# Designing a minibinder against a pyridoxamine 5'-phosphate oxidase family protein

A phenylalanine on a target helix, flanked in sequence by a glutamate and a glycine, is the landmark of this binding site. The target is a pyridoxamine 5'-phosphate oxidase family protein, and the site also takes in a second phenylalanine, several strand residues and loops that mix charged and nonpolar side chains.

Target sequence: MEFVDCVKFANENPVAWLATVDGTQPRVRGMGMWYADETGFYFQTATMKDLVRQLQENGNVEFAFFKPDEMVGTMLRVSGEIEFLDDVEIKKKVLSDRPFLSEFGLTAESPELVIFRVSKGEAHFWDWENNLNPKDIIKFGYDRD

The starting design, a helical minibinder of 92 residues: SPLFLQLANIKDKHDKRVKRKFLKVFAKFLIALGQGKSLKVLNKYADQMRKIANKMKDKDIKRKLLKFTDALANDPQKYKDNVPAVMLFFFG

Folding the sequences together gives this model.
Amino acid sequence: MEFVDCVKFANENPVAWLATVDGTQPRVRGMGMWYADETGFYFQTATMKDLVRQLQENGNVEFAFFKPDEMVGTMLRVSGEIEFLDDVEIKKKVLSDRPFLSEFGLTAESPELVIFRVSKGEAHFWDWENNLNPKDIIKFGYDRD
Amino acid sequence: SPLFLQLANIKDKHDKRVKRKFLKVFAKFLIALGQGKSLKVLNKYADQMRKIANKMKDKDIKRKLLKFTDALANDPQKYKDNVPAVMLFFFG
Repeated sequence: MEFVDCVKFANENPVAWLATVDGTQPRVRGMGMWYADETGFYFQTATMKDLVRQLQENGNVEFAFFKPDEMVGTMLRVSGEIEFLDDVEIKKKVLSDRPFLSEFGLTAESPELVIFRVSKGEAHFWDWENNLNPKDIIKFGYDRD
Repeated sequence: SPLFLQLANIKDKHDKRVKRKFLKVFAKFLIALGQGKSLKVLNKYADQMRKIANKMKDKDIKRKLLKFTDALANDPQKYKDNVPAVMLFFFG
């Protein structure tokens, strides 16, 4: 399994269960990932969500994607540190991809529109066949530095 | 000011209750849309959303909720691929 397989799996199963740190308390929520590609995993949220404050204070995250099957399913788990993205062109792209954002009154200039990505970190797959096997850790984003 | 921020900042107890009821029916609309239900079913939920929105005392929020509902009901397929993201944003 390579990073390209992680990207494919994330895009095919884009509901991410994303964990953050709130002081010493772990928090978790479901998010619809915006997209993933060779540069990382991209998420869109809004400033009034508690997760934004949590990420501002501690950018370390882990998130999981899950594809169910008849028995259990397959999970992809990803960990890393987020980067906030505030470039106007990236904001225009998310507004184009997600037309409900404009219905909420958001524009590319809205400070309430928040985008972040994980471009560097570790990932691994889990399924029933590998339940007792050692994790096969896939590192990504280290070659760009 | 964006609608989602105005909803988050409601202080009035009556309008908080209206918001909660509106979001409950909005979730049903989104579920029905994601399941591929008919326009008749989607319009039933949109009509309920409009009825609830009209109980909002804040006139600017009321107007925005009605406009939002009309946009969804007019072309619901435009938003179908966004359903998981919207559900998780409001209810996750």

The binder's first, fourth and fifth helices converge on that landmark, the target's Phe104. Each round changes the binder and compares the result with the template, meaning the best design so far. All structures and binding effects here are computed, and none is measured.

1. What does Phe4Ile do in the binder's first helix? The modelled interaction gets much stronger. Phe4 lies against the target's Ala46, Met48, Phe104, Leu106 and Glu112. Isoleucine gives up Ala46 and Glu112, but its backbone now forms a hydrogen bond with that of Phe104. The binder's Ala8 and Phe26 also reach target Met48 and Phe104, respectively, suggesting that the smaller side chain lets the binder settle closer. This variant becomes the template.

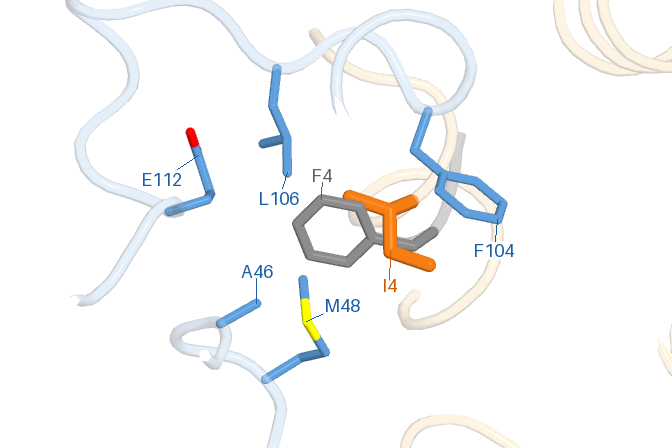
Phe4Ile, with the old side chain in gray, the new one in orange, and target residues Ala46, Met48, Phe104, Leu106 and Glu112 in blue. Throughout, dashed lines are the polar contacts of just the one model drawn; the discussion ignores those that don't recur across predictions.

2. How does Leu5Lys/Lys78Trp, in the first and fifth helices, fare? It is predicted to bind far worse. Lys5 adds a salt bridge to the target's Glu112. Where Lys78 meets only target Pro99, tryptophan also covers Arg98 and Phe100 and hydrogen-bonds to the Asp97 backbone. However, the binder's Phe26, Ala71 and Tyr79 each lose a contact, while its Leu7 and Phe89 make new ones. The fit may have shifted, but the contacts do not clearly explain so large a drop.

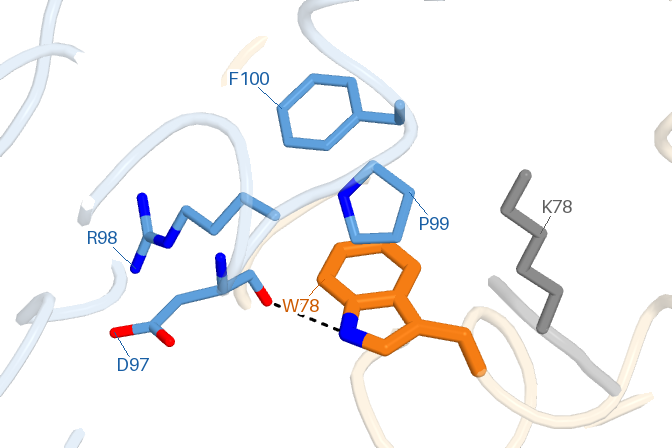
Lys78Trp beside the target's Asp97, Arg98, Pro99 and Phe100.

3. What follows from Pro2His/Tyr79Leu, in the opening loop and fifth helix? This variant is expected to be a much weaker binder. In the template, Pro2 rests on the target's Gly105, Leu106 and Glu112, while Tyr79 lies across Pro99, Phe100 and Glu103 and hydrogen-bonds to that glutamate. A leucine side chain cannot make such a bond. The variant cannot be placed reliably on the target, so its contacts are unknown, and either change could be responsible.

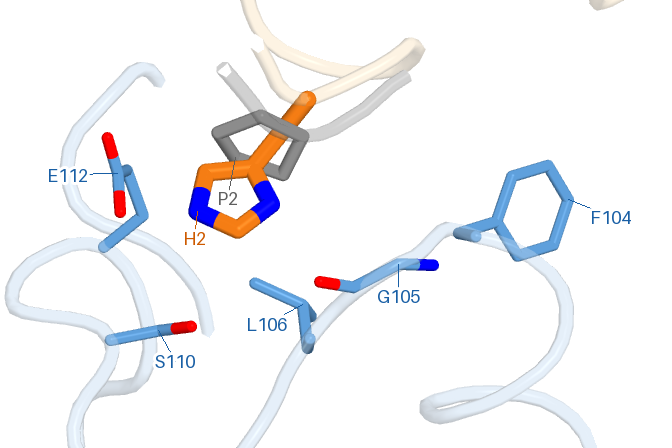
Pro2His with target residues Phe104, Gly105, Leu106, Ser110 and Glu112.

4. Where does Ile4Phe/Asn82Asp leave the design? The pair is computed to be highly unfavorable. Phenylalanine recovers its broader packing, but the backbone hydrogen bond to the target's Phe104 disappears, as does the contact from binder Phe26. In the fifth helix, Asp82 keeps target Arg98 and Phe100 but loses asparagine's hydrogen bond to the Asp97 backbone. Since Ile4Phe undoes round 1, it probably accounts for much of the loss.

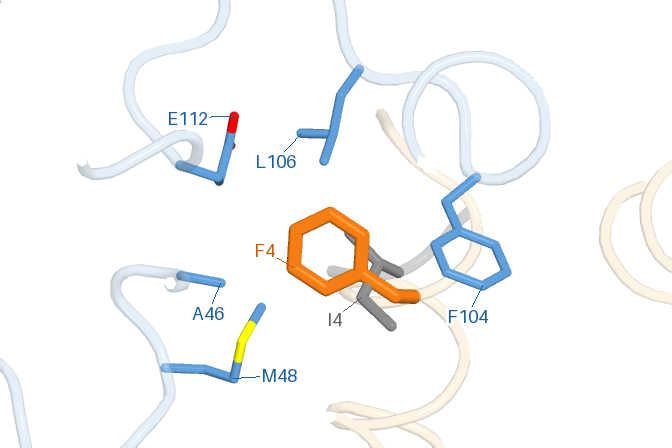
Ile4Phe among the target's Ala46, Met48, Phe104, Leu106 and Glu112.

5. What if Leu72Phe/Phe90Val adds a ring to the fourth helix and removes one from the fifth? The design is predicted to bind better. Position 72 shifts from the target's Phe100 to Glu103, and Val90 still touches Phe104. The binder's Ala85 and Phe89 now reach target Phe100, and Phe89 also reaches Thr45, although binder Pro2, Phe26 and Asn82 each shed a contact. Redistributing bulk may seat the fifth helix more snugly. Both changes enter the template.

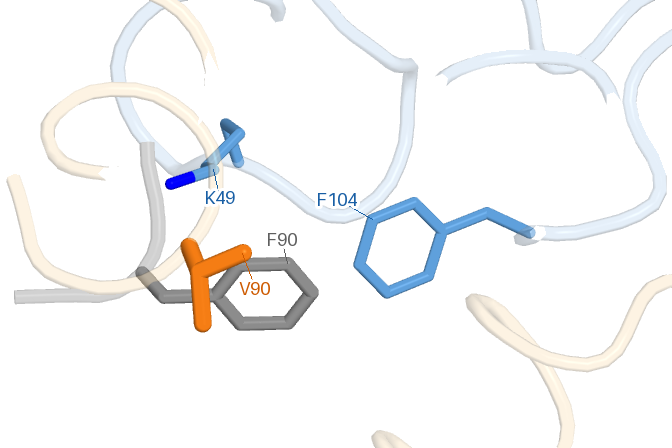
Phe90Val near the target's Lys49 and Phe104.

6. How does the interface take Phe68Tyr/Ala85Ile, which enlarges side chains in the fourth and fifth helices? The modelled interaction gets far weaker. Tyr68 keeps the same target partners, Glu103 and Phe104, with no hydrogen bond to the target for its added hydroxyl. Ile85 extends from target Phe100 to Arg98, while the binder's Asn82 loses its bond to Asp97. Crowding or a poorly accommodated hydroxyl could be the cause.

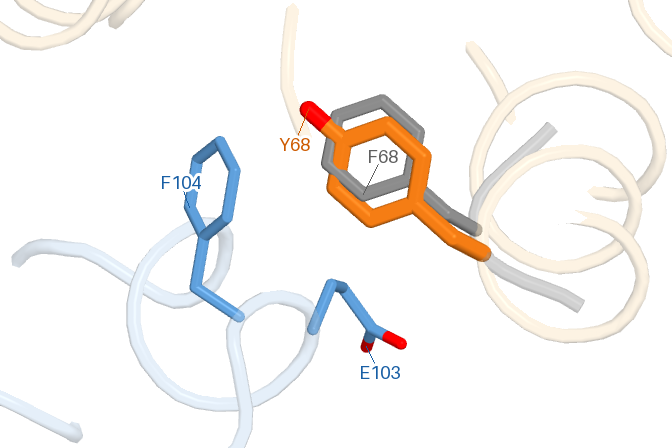
Phe68Tyr beside target residues Glu103 and Phe104.

7. What comes of Ala85Asp/Gly92Trp, in the fifth helix and at the chain's end? It is predicted to weaken binding. Asp85 stays on the target's Phe100 and gains a salt bridge with Arg98. Trp92 lies against target Trp17 and Gly30, whereas glycine only grazes the surface. Added contacts alone do not explain this outcome, though stripping water from a charge beside an aromatic ring may cost more than the salt bridge returns.

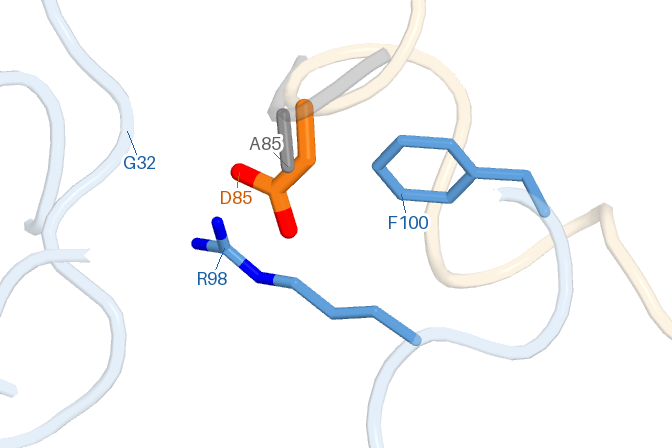
Ala85Asp with the target's Gly32, Arg98 and Phe100.

8. Does Lys78Leu, which removes a charge from the fifth helix, make a difference? Predicted binding stays about the same. Leucine rests on the target's Pro99 just as lysine does. This suggests that the contact relies on the hydrocarbon part of the side chain, which both residues supply. The template keeps Lys78.

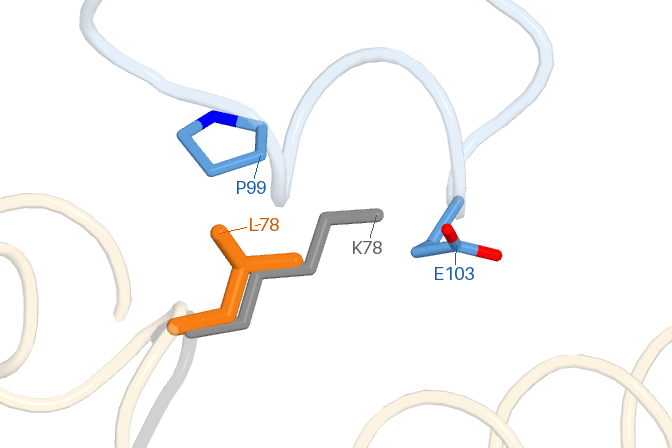
Lys78Leu near target residues Pro99 and Glu103.

9. What happens when Phe68Leu/Leu88Phe exchanges residues between the fourth and fifth helices? The exchange is computed to be roughly neutral. Leu68 retains the target's Glu103 and Phe104. Phe88 keeps target Val15, Gly30 and Met31, adding Trp17 and a hydrogen bond from its backbone to Lys49. Other contacts come and go across the interface. Both positions seem to tolerate either hydrophobic residue, although opposing effects could be cancelling. The template stands.

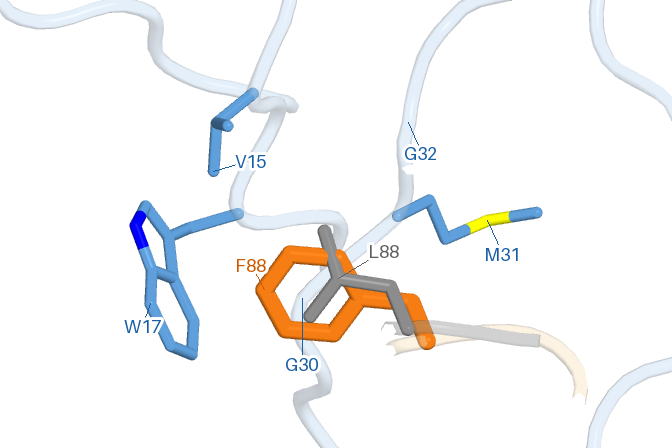
Leu88Phe with the target's Val15, Trp17, Gly30, Met31 and Gly32.

10. What does Asn82Asp do by itself? The modelled interaction is essentially unchanged. Aspartate remains against the target's Phe100 but, lacking asparagine's amide donor, loses the hydrogen bond to the Asp97 backbone. That bond appears dispensable here, which supports reading round 4 mainly as an effect of position 4. Asn82 stays.

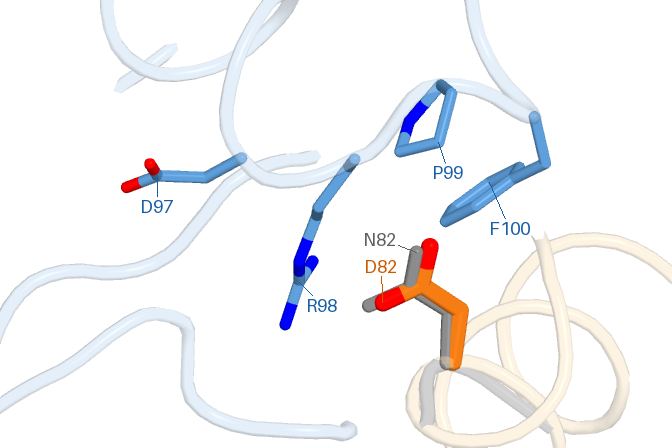
Asn82Asp alongside target residues Asp97, Arg98, Pro99 and Phe100.

11. How does Leu5Met, in the first helix, compare? It is expected to bind about as well as the template. Both side chains touch the target's Met48 and Glu112, so one nonpolar residue seems to stand in for the other. New contacts from binder Pro2 to target Leu106 and from binder Phe89 to target Met48 bring no evident advantage, and leucine is retained.

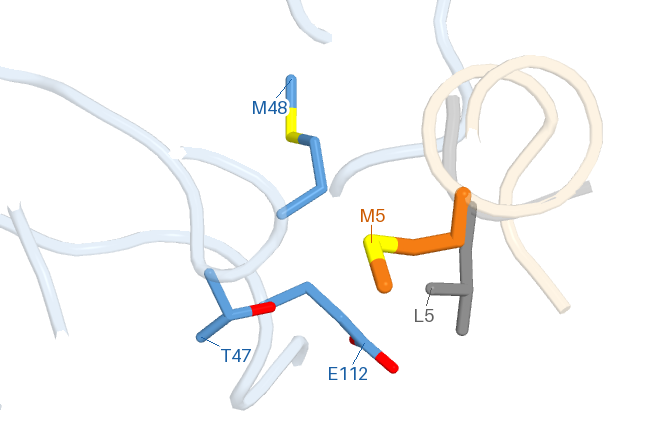
Leu5Met near the target's Thr47, Met48 and Glu112.

12. What is the effect of Ala8Gln/Phe26His, in the first and second helices? The variant is predicted to bind much worse. Gln8 keeps alanine's contact with the target's Met48 and adds a hydrogen bond to its backbone. Position 26 has no consistent target contact before or after. Elsewhere, binder Pro2 loses target Glu112 and binder Phe89 loses target Thr45. Histidine might disturb the binder's own packing, or glutamine might crowd the interface; this round cannot separate the two.

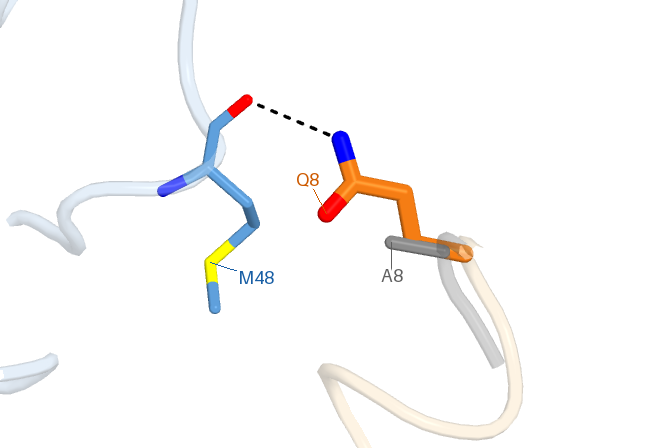
Ala8Gln next to the target's Met48.

13. How does Phe68Gly/Pro84Tyr, in the fourth and fifth helices, turn out? It is computed to be unfavorable. Without its ring, position 68 leaves the target's Phe104 and only brushes Glu103. Tyr84 makes fuller contact with target Val15 than proline does. A plausible reading is that this gain cannot offset the lost packing and glycine's tendency to loosen a helix.

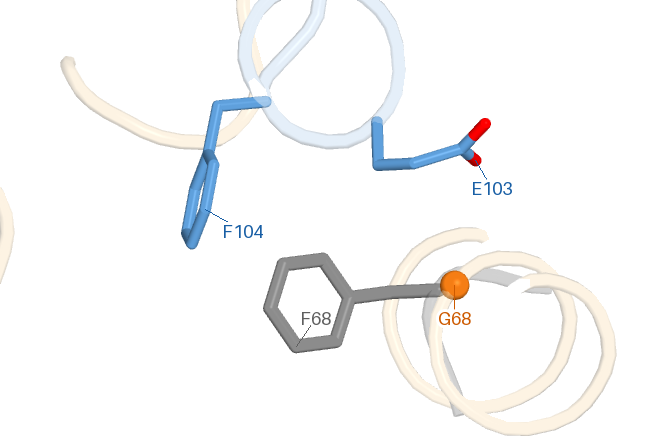
Phe68Gly with target residues Glu103 and Phe104.

14. What about Pro2Ile/Ala8Ser, near the start of the chain? Predicted binding hardly moves. Ile2 keeps proline's contacts with the target's Gly105 and Glu112 and adds Leu106, while serine sits on target Met48 as alanine does. Proline is apparently not essential, and a small polar residue at position 8 is tolerated in this pairing. Neither change is carried forward.

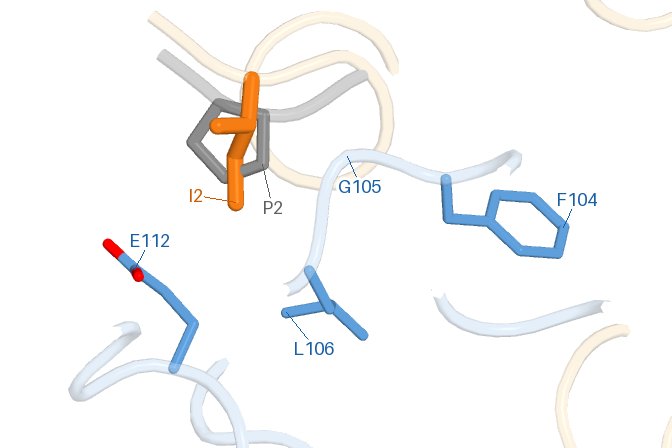
Pro2Ile beside the target's Phe104, Gly105, Leu106 and Glu112.

15. What does Phe72Val/Leu88Val do to the fourth and fifth helices' hold on the target? It is predicted to weaken binding greatly. Position 72 no longer reaches the target's Glu103, and position 88 keeps target Gly30 and Met31 but loses Val15. The binder's Ala85 and Phe89 also part from Phe100 and Phe104, respectively. Valine may be too short at one or both positions, and it generally supports helices less well.

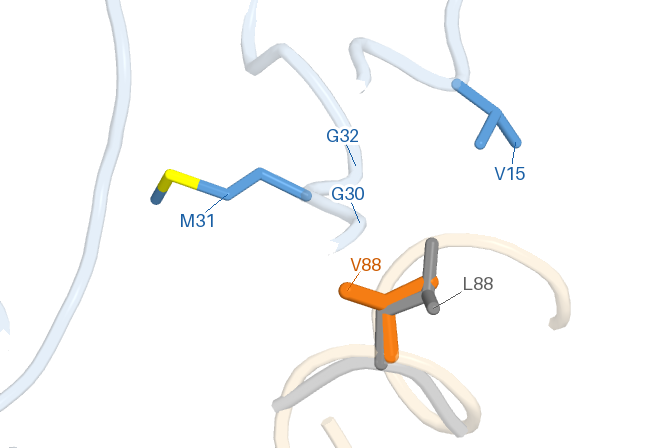
Leu88Val with target residues Val15, Gly30, Met31 and Gly32.

16. What if Lys78Phe/Tyr79Ile puts the aromatic ring one position earlier in the fifth helix? The result is expected to be a far weaker binder. Phe78 spreads from the target's Pro99 onto Phe100 and Glu103. Ile79 keeps only Phe100, losing Pro99 and Glu103 along with tyrosine's hydrogen bond, and binder Asn82 loses its bond to Asp97. Together with round 3, this suggests that Tyr79 matters, though neither round changes it alone.

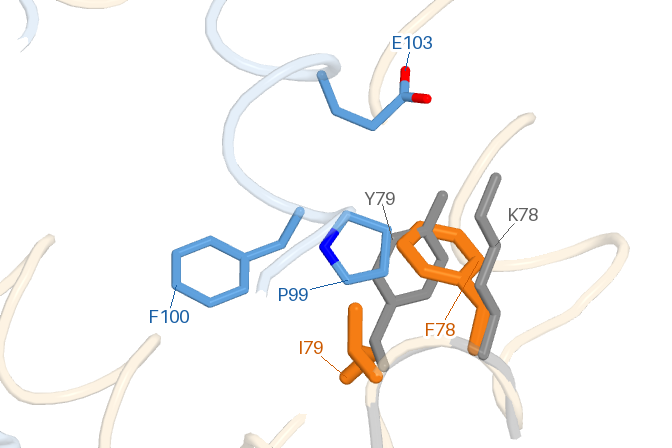
Lys78Phe/Tyr79Ile beside the target's Pro99, Phe100 and Glu103.

17. How does Val86Ile/Gly92Asp, in the fifth helix and at the chain's end, fare? The modelled interaction gets stronger. Ile86 stays on the target's Phe100, and the backbone of Asp92 hydrogen-bonds to target Lys49, which glycine scarcely reaches. The binder's Pro2, Asn82 and Phe89 gain contacts with target Leu106, Arg98 and Lys49, respectively. Fuller packing on the ring and a negative charge near the lysine could both contribute. The pair joins the template.

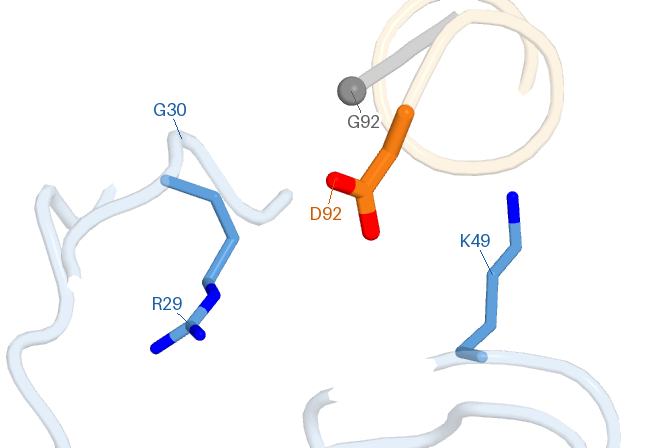
Gly92Asp near the target's Arg29, Gly30 and Lys49.

The best design overall is the one from round 17, carrying Phe4Ile/Leu72Phe/Val86Ile/Phe90Val/Gly92Asp. It is predicted to bind far better than the start, and its interface is modelled with confidence.

Final sequence: SPLILQLANIKDKHDKRVKRKFLKVFAKFLIALGQGKSLKVLNKYADQMRKIANKMKDKDIKRKLLKFTDAFANDPQKYKDNVPAIMLFVFD

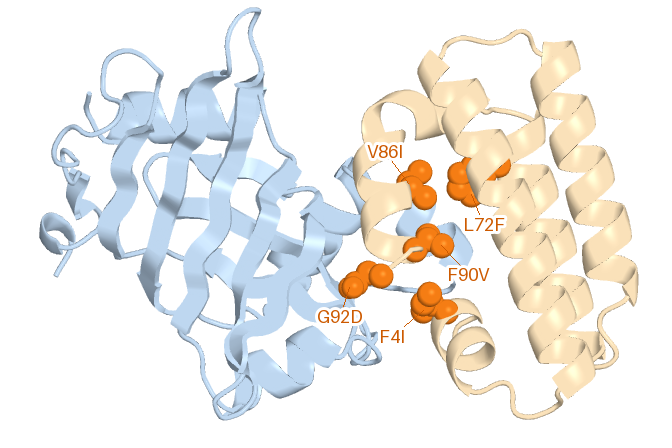
The whole final complex, with the target in pale blue, the binder in pale orange and the side chains that differ from the start as orange spheres.

So what does this target want from a binder? The predictions favor well-fitted hydrophobic packing around its Phe104 and Phe100. Binder Leu3 and Ile4 both touch Phe104 and form backbone hydrogen bonds with it, and isoleucine over phenylalanine at position 4 is the clearest single preference. Binder Phe68, Phe89 and Val90 complete that cluster, while Tyr79, Ala85, Ile86 and Phe89 gather around Phe100.

Paired changes give less certain guidance. They favor tyrosine at binder position 79 to hydrogen-bond with target Glu103, leucine or phenylalanine at 68 and 88, and small residues at 8 and 85. They also favor Phe72 together with Val90, and Ile86 together with an aspartate at 92 near target Lys49.

The predictions argue against bulk at binder position 4 and, more tentatively, against cutting back 68, 72 or 88 to very short side chains or making Phe26 polar. They also discourage adding a salt bridge or hydrogen bond for its own sake, since several variants gain one and are still predicted to bind worse.